# Side-chain replacements in a minibinder against a Rid family hydrolase

A lysine projects from an exposed β-strand of the target, a Rid family hydrolase from Burkholderiales. The strand runs between a largely nonpolar helix and the rest of its sheet, and an 80-residue minibinder was modelled against this surface. The structures and all effects on binding were computed, and are best read as plausible estimates rather than measurements.

Target sequence: GGGRACCSSPARSASAPTGPCPETVEEQIDLAFQRLGAILQAAGLGFEDLVELVSYHVDVDKQLAAFREIKDRYIRADAPAWTILGVAALARPTLFVEIKAVAATRAA

Starting binder sequence: MGKVLVVPADDEEEAERQIREAFEEEKKELEEAGASEEVLRAFEETSNRSLRAILELIREARREGSPTVKIVIVLLQFIQ

Modelled complex:
């Protein structure tokens, strides 16, 4: 298929959609930021409207560098306050990162 | 999953009430998903910080004549 189609991206297709599901932690983090961007855009906002980002990490020392690198591709330095919390566990044993984001902007 | 709300810029007390209600609903979702007391406490503390930032934006909106402020709250989970 076309080289940039994927299972979660509705915006492109010159052929039947095929795409890899995320295999790595880094790919899953990147997908989460893509989804955050899509949610913001659907509401008429962008990443520049973020007022807070909170991330909860299992084994924070092992994943934080990758998380920061990927976050910085989407969110400029000096953007929202970012609160990082290392936790022993999240709601399910297979979860290792959870994100809360809050955005706000003036509207008509 | 995201929650979208639109609050009045000319009634700060009502805006604050709606924002707090939205955060309480999100906190309830975290509780039902099994979030620890540590996570819930951090959620509340960071939500209070977010509220203060939003109230400043509401005051700016009122001064500029913008009638409302739109707020989006997003909770995302990563699955292994």

The binder's second strand initially paired with the target from Ile99 to Ala107. Its second helix crossed the target's sheet, meeting Glu52, Lys100 and Arg106, while its C-terminal tail lay near target Ala32. Each round altered the working design, the best obtained so far. Replacements were made together, so their individual contributions could only be inferred.

## Round 1: P67F, K70L and L76M

The P67F, K70L and L76M replacements were predicted to reduce affinity sharply and were discarded. Binder Lys70 had touched target Ala43 and Leu45, hydrogen-bonded to the Ala43 backbone and paired with Thr105. Leucine met only Ala104. Met76 exchanged target Ala32 and Leu36 for Arg35, and the pose shifted. A new backbone bond from Phe67 to target Ala107 apparently could not compensate.

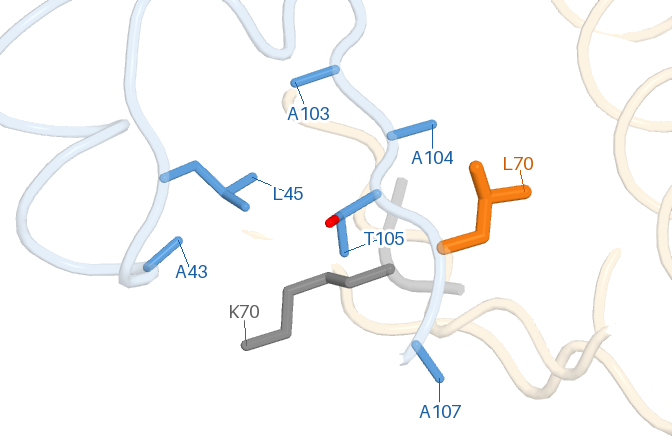
K70L near target Ala43, Leu45 and Thr105, with the old side chain gray, the new one orange and target residues blue. Here and below, any dashes link polar atoms that lie close in one sampled model; the text goes by what most predictions agree on, which may be fewer bonds.

## Round 2: T68S, L76G and Q77V

T68S, L76G and Q77V left a stronger predicted binder, which became the working design. Gly76 gave up leucine's contacts with target Ala32 and Leu36 and its backbone pairing with Ile99. Val77, replacing a glutamine that had bonded to target Arg92 and Glu98, took over the space among Ala32, Arg35, Leu36 and Ile99. Glycine's flexibility may have let the tail settle there. Ser68 added a hydrogen bond to the target's Ala107 backbone.

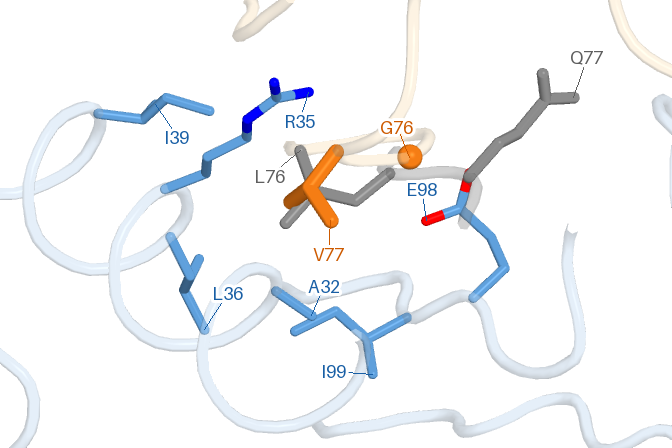
Q77V and L76G near target Ala32, Arg35, Leu36 and Ile99, with the old binder laid onto the new pose.

## Round 3: V39D, E60V and F78Y

With V39D, E60V and F78Y in place, modelled binding was much weaker, and the working design stood. Binder Phe78 had nestled among target Leu31, Ala32, Leu95 and Val97. Of these, tyrosine kept only Leu95, perhaps because its hydroxyl suited the nonpolar pocket poorly. Asp39 found no charged partner, and Val60 lost a marginal contact with target Arg106.

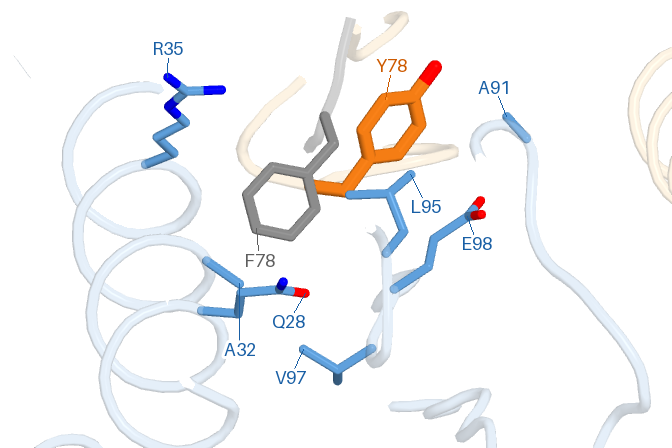
F78Y near target Ala32, Arg35, Leu95 and Val97.

## Round 4: V4T, V39L and L57E

V4T, V39L and L57E appeared detrimental to predicted binding and were dropped. Binder Leu57 had covered target Ala104 through Arg106. Glutamate formed a salt bridge with Arg106 and reached Val51, but left Thr105, and burying a charge here may have cost more than it returned. Leu39 gained target Tyr56, while Thr4 remained peripheral.

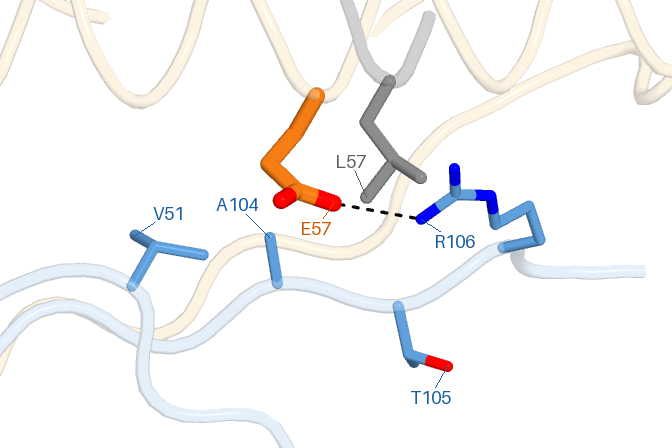
L57E beside target Val51, Ala104, Thr105 and Arg106.

## Round 5: S66N, V69I and K70E

The S66N, V69I and K70E replacements greatly lowered computed affinity and were rejected. Glu70 preserved the pairing with target Thr105 but lost Leu45 and the bond to Ala43. A carboxylate cannot donate a hydrogen bond to a backbone carbonyl, as lysine can. Asn66 moved from target Arg106 to Ala107, and Ile69 only grazed the target.

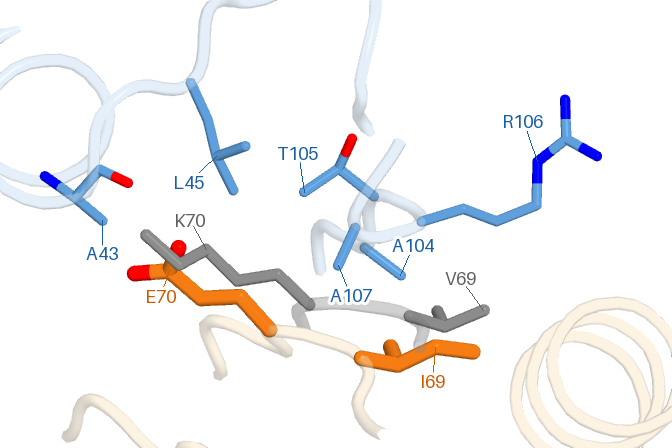
K70E and V69I near target Ala43, Leu45, Thr105 and Arg106.

## Round 6: M1E, I71H and Q80M

M1E, I71H and Q80M left a far weaker predicted binder that could not be placed reliably on the target, and it was set aside. All three original residues had been marginal to the interface, so their contacts did not explain the result. Histidine might have disturbed the binder's own core.

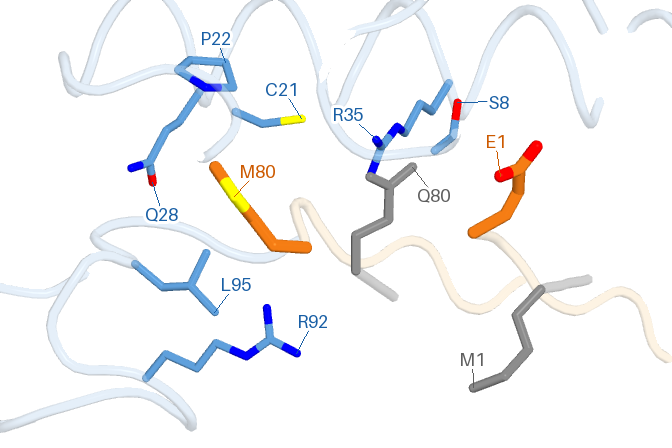
Q80M and M1E with target residues including Gln28, Arg35, Arg92 and Leu95.

## Round 7: P67T, S68T and I79M

With P67T, S68T and I79M, expected binding fell well below that of the working design, which was retained. Thr67 lost proline's contact with target Ala108, and Thr68 kept only the backbone pairing with Ala107. Met79 gained a backbone bond to target Glu98. These modest changes hardly accounted for the drop, although proline may have stiffened the binder's loop.

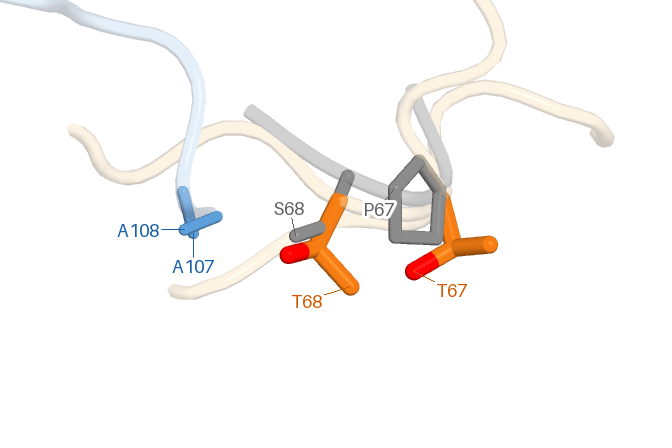
S68T and P67T beside target Ala107 and Ala108.

## Round 8: G2L, V72M and F78Y

G2L, V72M and F78Y appeared unfavorable for modelled binding and were not kept. Leu2 reached target Ile39, and Met72 extended valine's contact with Leu45 to Ile39, Leu40 and Ala103. However, Tyr78 again withdrew from target Leu31, Ala32 and Val97, and binder Val77 lost its backbone bonds to Arg35 and Glu98. The disturbed tail may have outweighed the added packing.

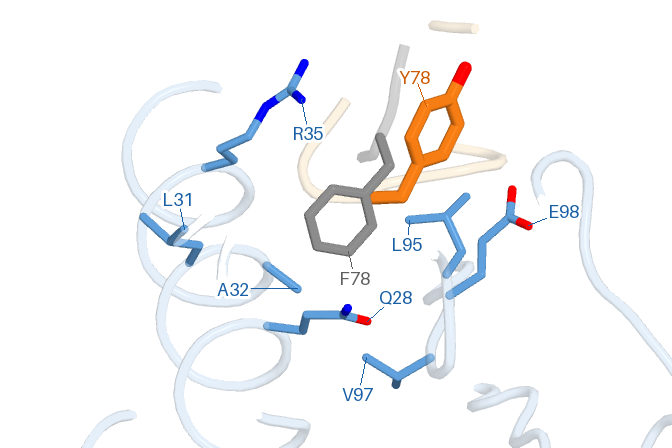
F78Y near target Leu31, Ala32, Leu95 and Val97.

## Round 9: F23M, K70N and V74F

The F23M, K70N and V74F replacements reduced predicted affinity and were abandoned. Met23 lost phenylalanine's contact with target Val102, and the short Asn70 reached neither Ala43 nor Leu45. Phe74 retained valine's contacts with target Leu36 and Ile39 and added Arg35 and Ile99. Its bulk may have crowded the groove, since binder Val72 also parted from Leu45.

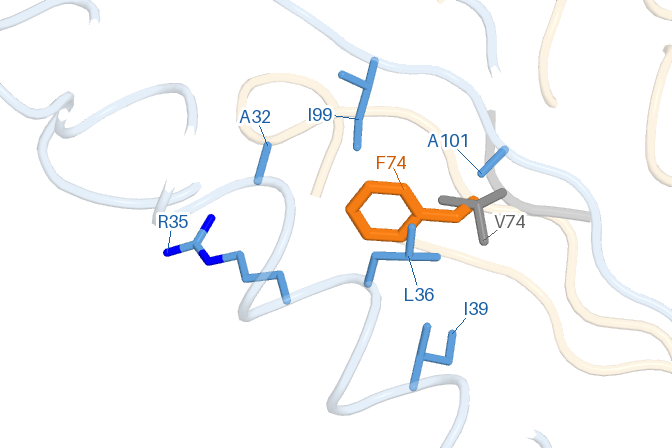
V74F among target Arg35, Leu36, Ile39 and Ile99.

## Round 10: V39I, G76N and V77P

V39I, G76N and V77P left a binder of about equal predicted strength, and the working design was unchanged. Ile39 gained target Tyr56, and Asn76 restored backbone pairing with Ile99. Pro77 kept only Arg35 among valine's target partners, while binder Phe78 slipped from Ala32 and Val97. Gains and losses seemed to cancel.

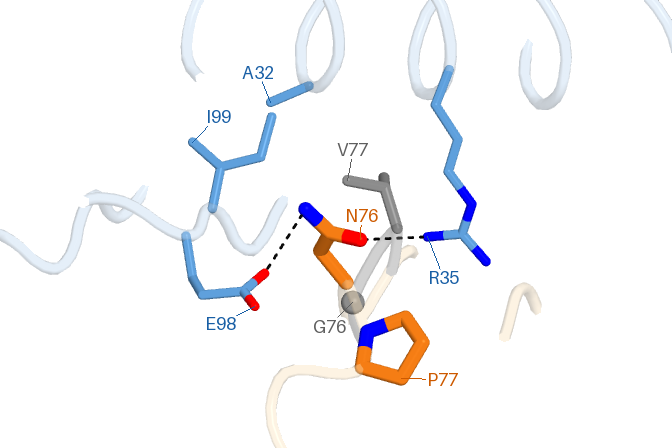
V77P and G76N near target Ala32, Arg35, Glu98 and Ile99, with the old binder laid onto the new pose.

## Round 11: V4M, E64M and K70Q

With V4M, E64M and K70Q, computed binding was far weaker, and none was retained. Met4 reached target Ile39, but Met64 forfeited glutamate's salt bridge to Arg106. Gln70 preserved the hydrogen bond to target Ala43 yet lost Leu45, suggesting that lysine's long aliphatic stem might matter alongside its polar tip.

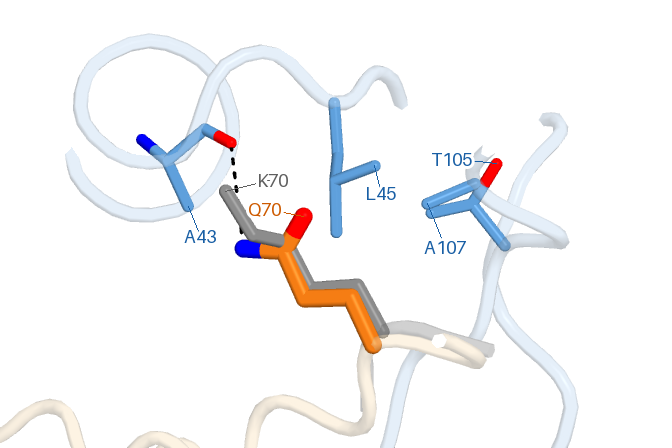
K70Q beside target Ala43, Leu45 and Thr105.

## Round 12: F23I, S47K and F78Y

F23I, S47K and F78Y appeared to impair predicted binding and were discarded. Ile23 lost target Val102, and Lys47, like serine, had no lasting partner. This time Tyr78 kept most of the pocket and bonded to the target's Gln28 backbone, but it still missed Val97, as it had in both earlier models.

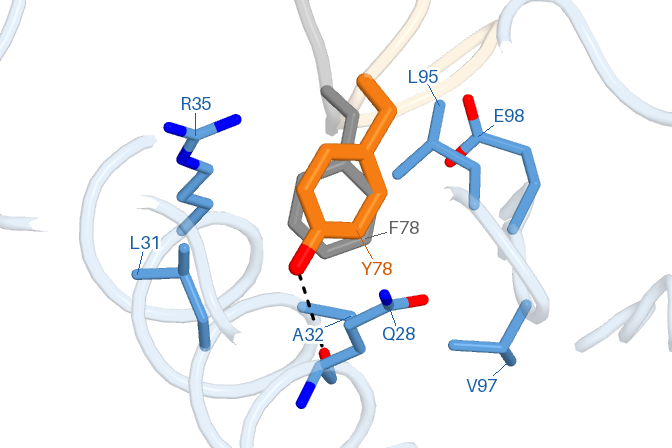
F78Y among target Gln28, Leu31, Ala32 and Val97.

## Round 13: F23L, V72A and G76V

The F23L, V72A and G76V replacements diminished expected affinity and were rejected. Leu23 also fell short of target Val102, and Ala72 kept its backbone pairing with Ala103 but lost Leu45. Val76 paired with target Ile99 and filled the space near Ala32, which binder Val77 then ceased to touch. The neighboring valines seemed to compete for one site.

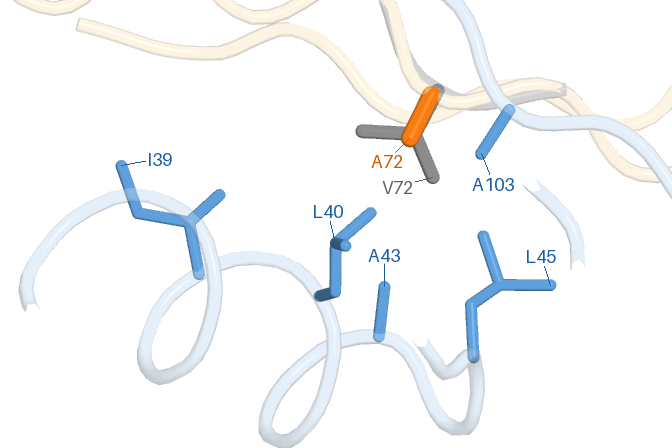
V72A near target Leu40, Leu45 and Ala103.

## Round 14: A33Q, F43H and I79N

A33Q, F43H and I79N left a binder predicted to be stronger, and all were carried forward. Binder Phe43 had rested against target Lys100, whereas histidine could accept a hydrogen bond from it. Asn79 brushed target Ala91 and Glu98, replacing an isoleucine that had no stable partner, while Gln33 stayed outside the interface. Better polar complementarity was a plausible explanation.

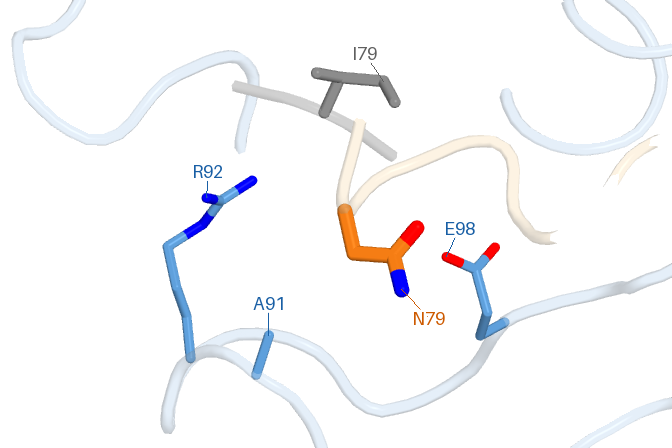
I79N near target Ala91, Arg92 and Glu98.

## Round 15: R49I, V74I and F78H

With R49I, V74I and F78H, modelled binding was much weaker than for the working design, which stood. Ile49 could not reproduce arginine's salt bridge to target Glu52 or its hydrogen bond to Thr83. The more polar His78 lost target Val97 and the backbone bonds to Arg92 and Glu98. Ile74 gained target Leu40, but binder Val72 lost it.

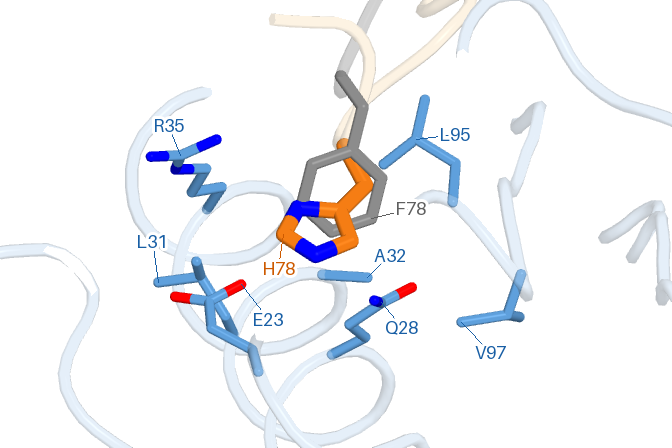
F78H among target Leu31, Ala32, Leu95 and Val97.

## Round 16: A42Y, T46N and L57Q

A42Y, T46N and L57Q appeared largely inconsequential for predicted binding and were not adopted. Tyr42 met target Leu85 just as alanine had. Asn46 turned threonine's contact with target Thr83 into a hydrogen bond, and Gln57 traded Thr105 for a bond to the Ala104 backbone. These helix positions seemed to tolerate uncharged polar groups.

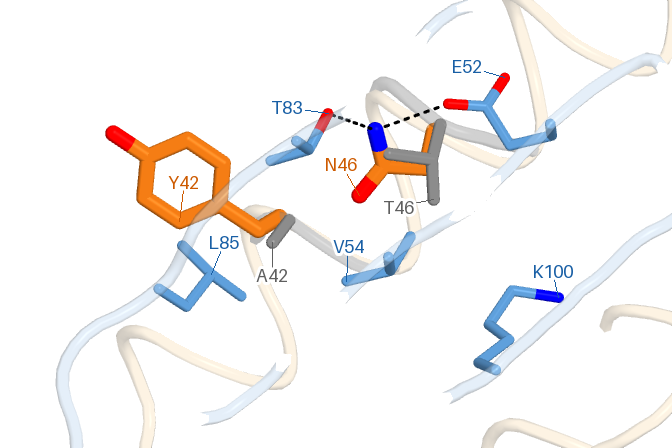
T46N and A42Y near target Glu52, Val54, Thr83 and Leu85.

## Round 17: A53K, L57I and F78L

The A53K, L57I and F78L replacements enhanced predicted affinity and were kept. Where alanine had scarcely reached target Val51, Lys53 lay against it and bonded to its backbone. Ile57 retained target Ala104 but not Thr105. Leu78 gave up several of phenylalanine's polar neighbors yet held target Leu31, Ala32, Leu95 and Val97, suggesting that the pocket needed no aromatic ring. Binder His43 now lay along target Lys100 without its hydrogen bond.

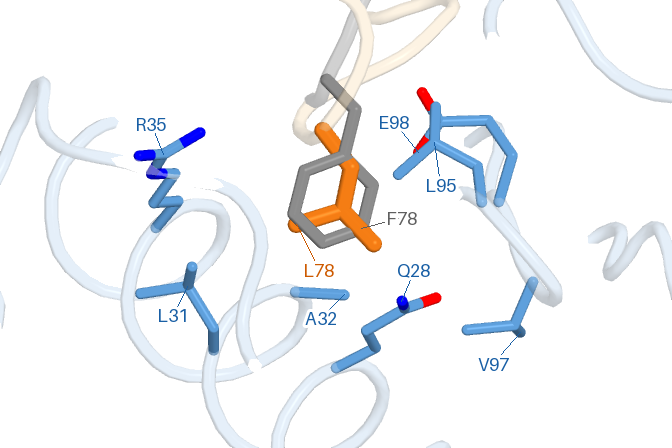
F78L among target Leu31, Ala32, Leu95 and Val97.

## The resulting design

The best design combined A33Q, F43H, A53K, L57I, T68S, L76G, Q77V, F78L and I79N. Its interface was modelled with confidence, and it was predicted to bind far better than the starting design.

Final binder sequence: MGKVLVVPADDEEEAERQIREAFEEEKKELEEQGASEEVLRAHEETSNRSLRKILEIIREARREGSPSVKIVIVLGVLNQ

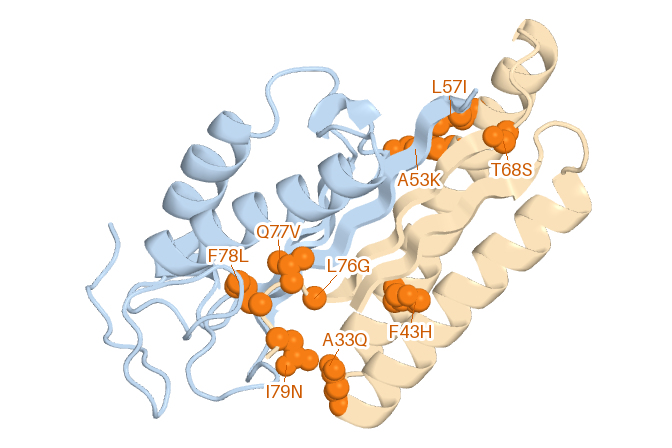
The final complex, with the target pale blue, the binder pale orange and side chains that differ from the start shown as orange spheres.

## What the predictions favored

The predictions favored a binder strand paired with target Ile99 through Ala107, with valines at 72 and 74 facing the target's helix. Lysine was preferred at binder position 70, the only residue tried that both bonded to target Ala43 and touched Leu45. In the tail, the favored arrangement was glycine at 76, valine at 77 near target Ala32 and Ile99, and leucine or phenylalanine at 78, reaching Val97.

Across the target's sheet, the models favored binder Phe23 against Val102, Arg49 opposite Glu52, Lys53 at Val51 and acidic residues at 60 and 64 facing Arg106. Target Lys100 was met by binder His43 and Glu26, and an uncharged residue suited binder position 57.

Although no replacement was tested alone, the predictions argued against tyrosine or histidine at binder position 78, replacing Phe23 or Lys70, resizing Val72 or Val74, and giving up the salt bridges to target Glu52 and Arg106.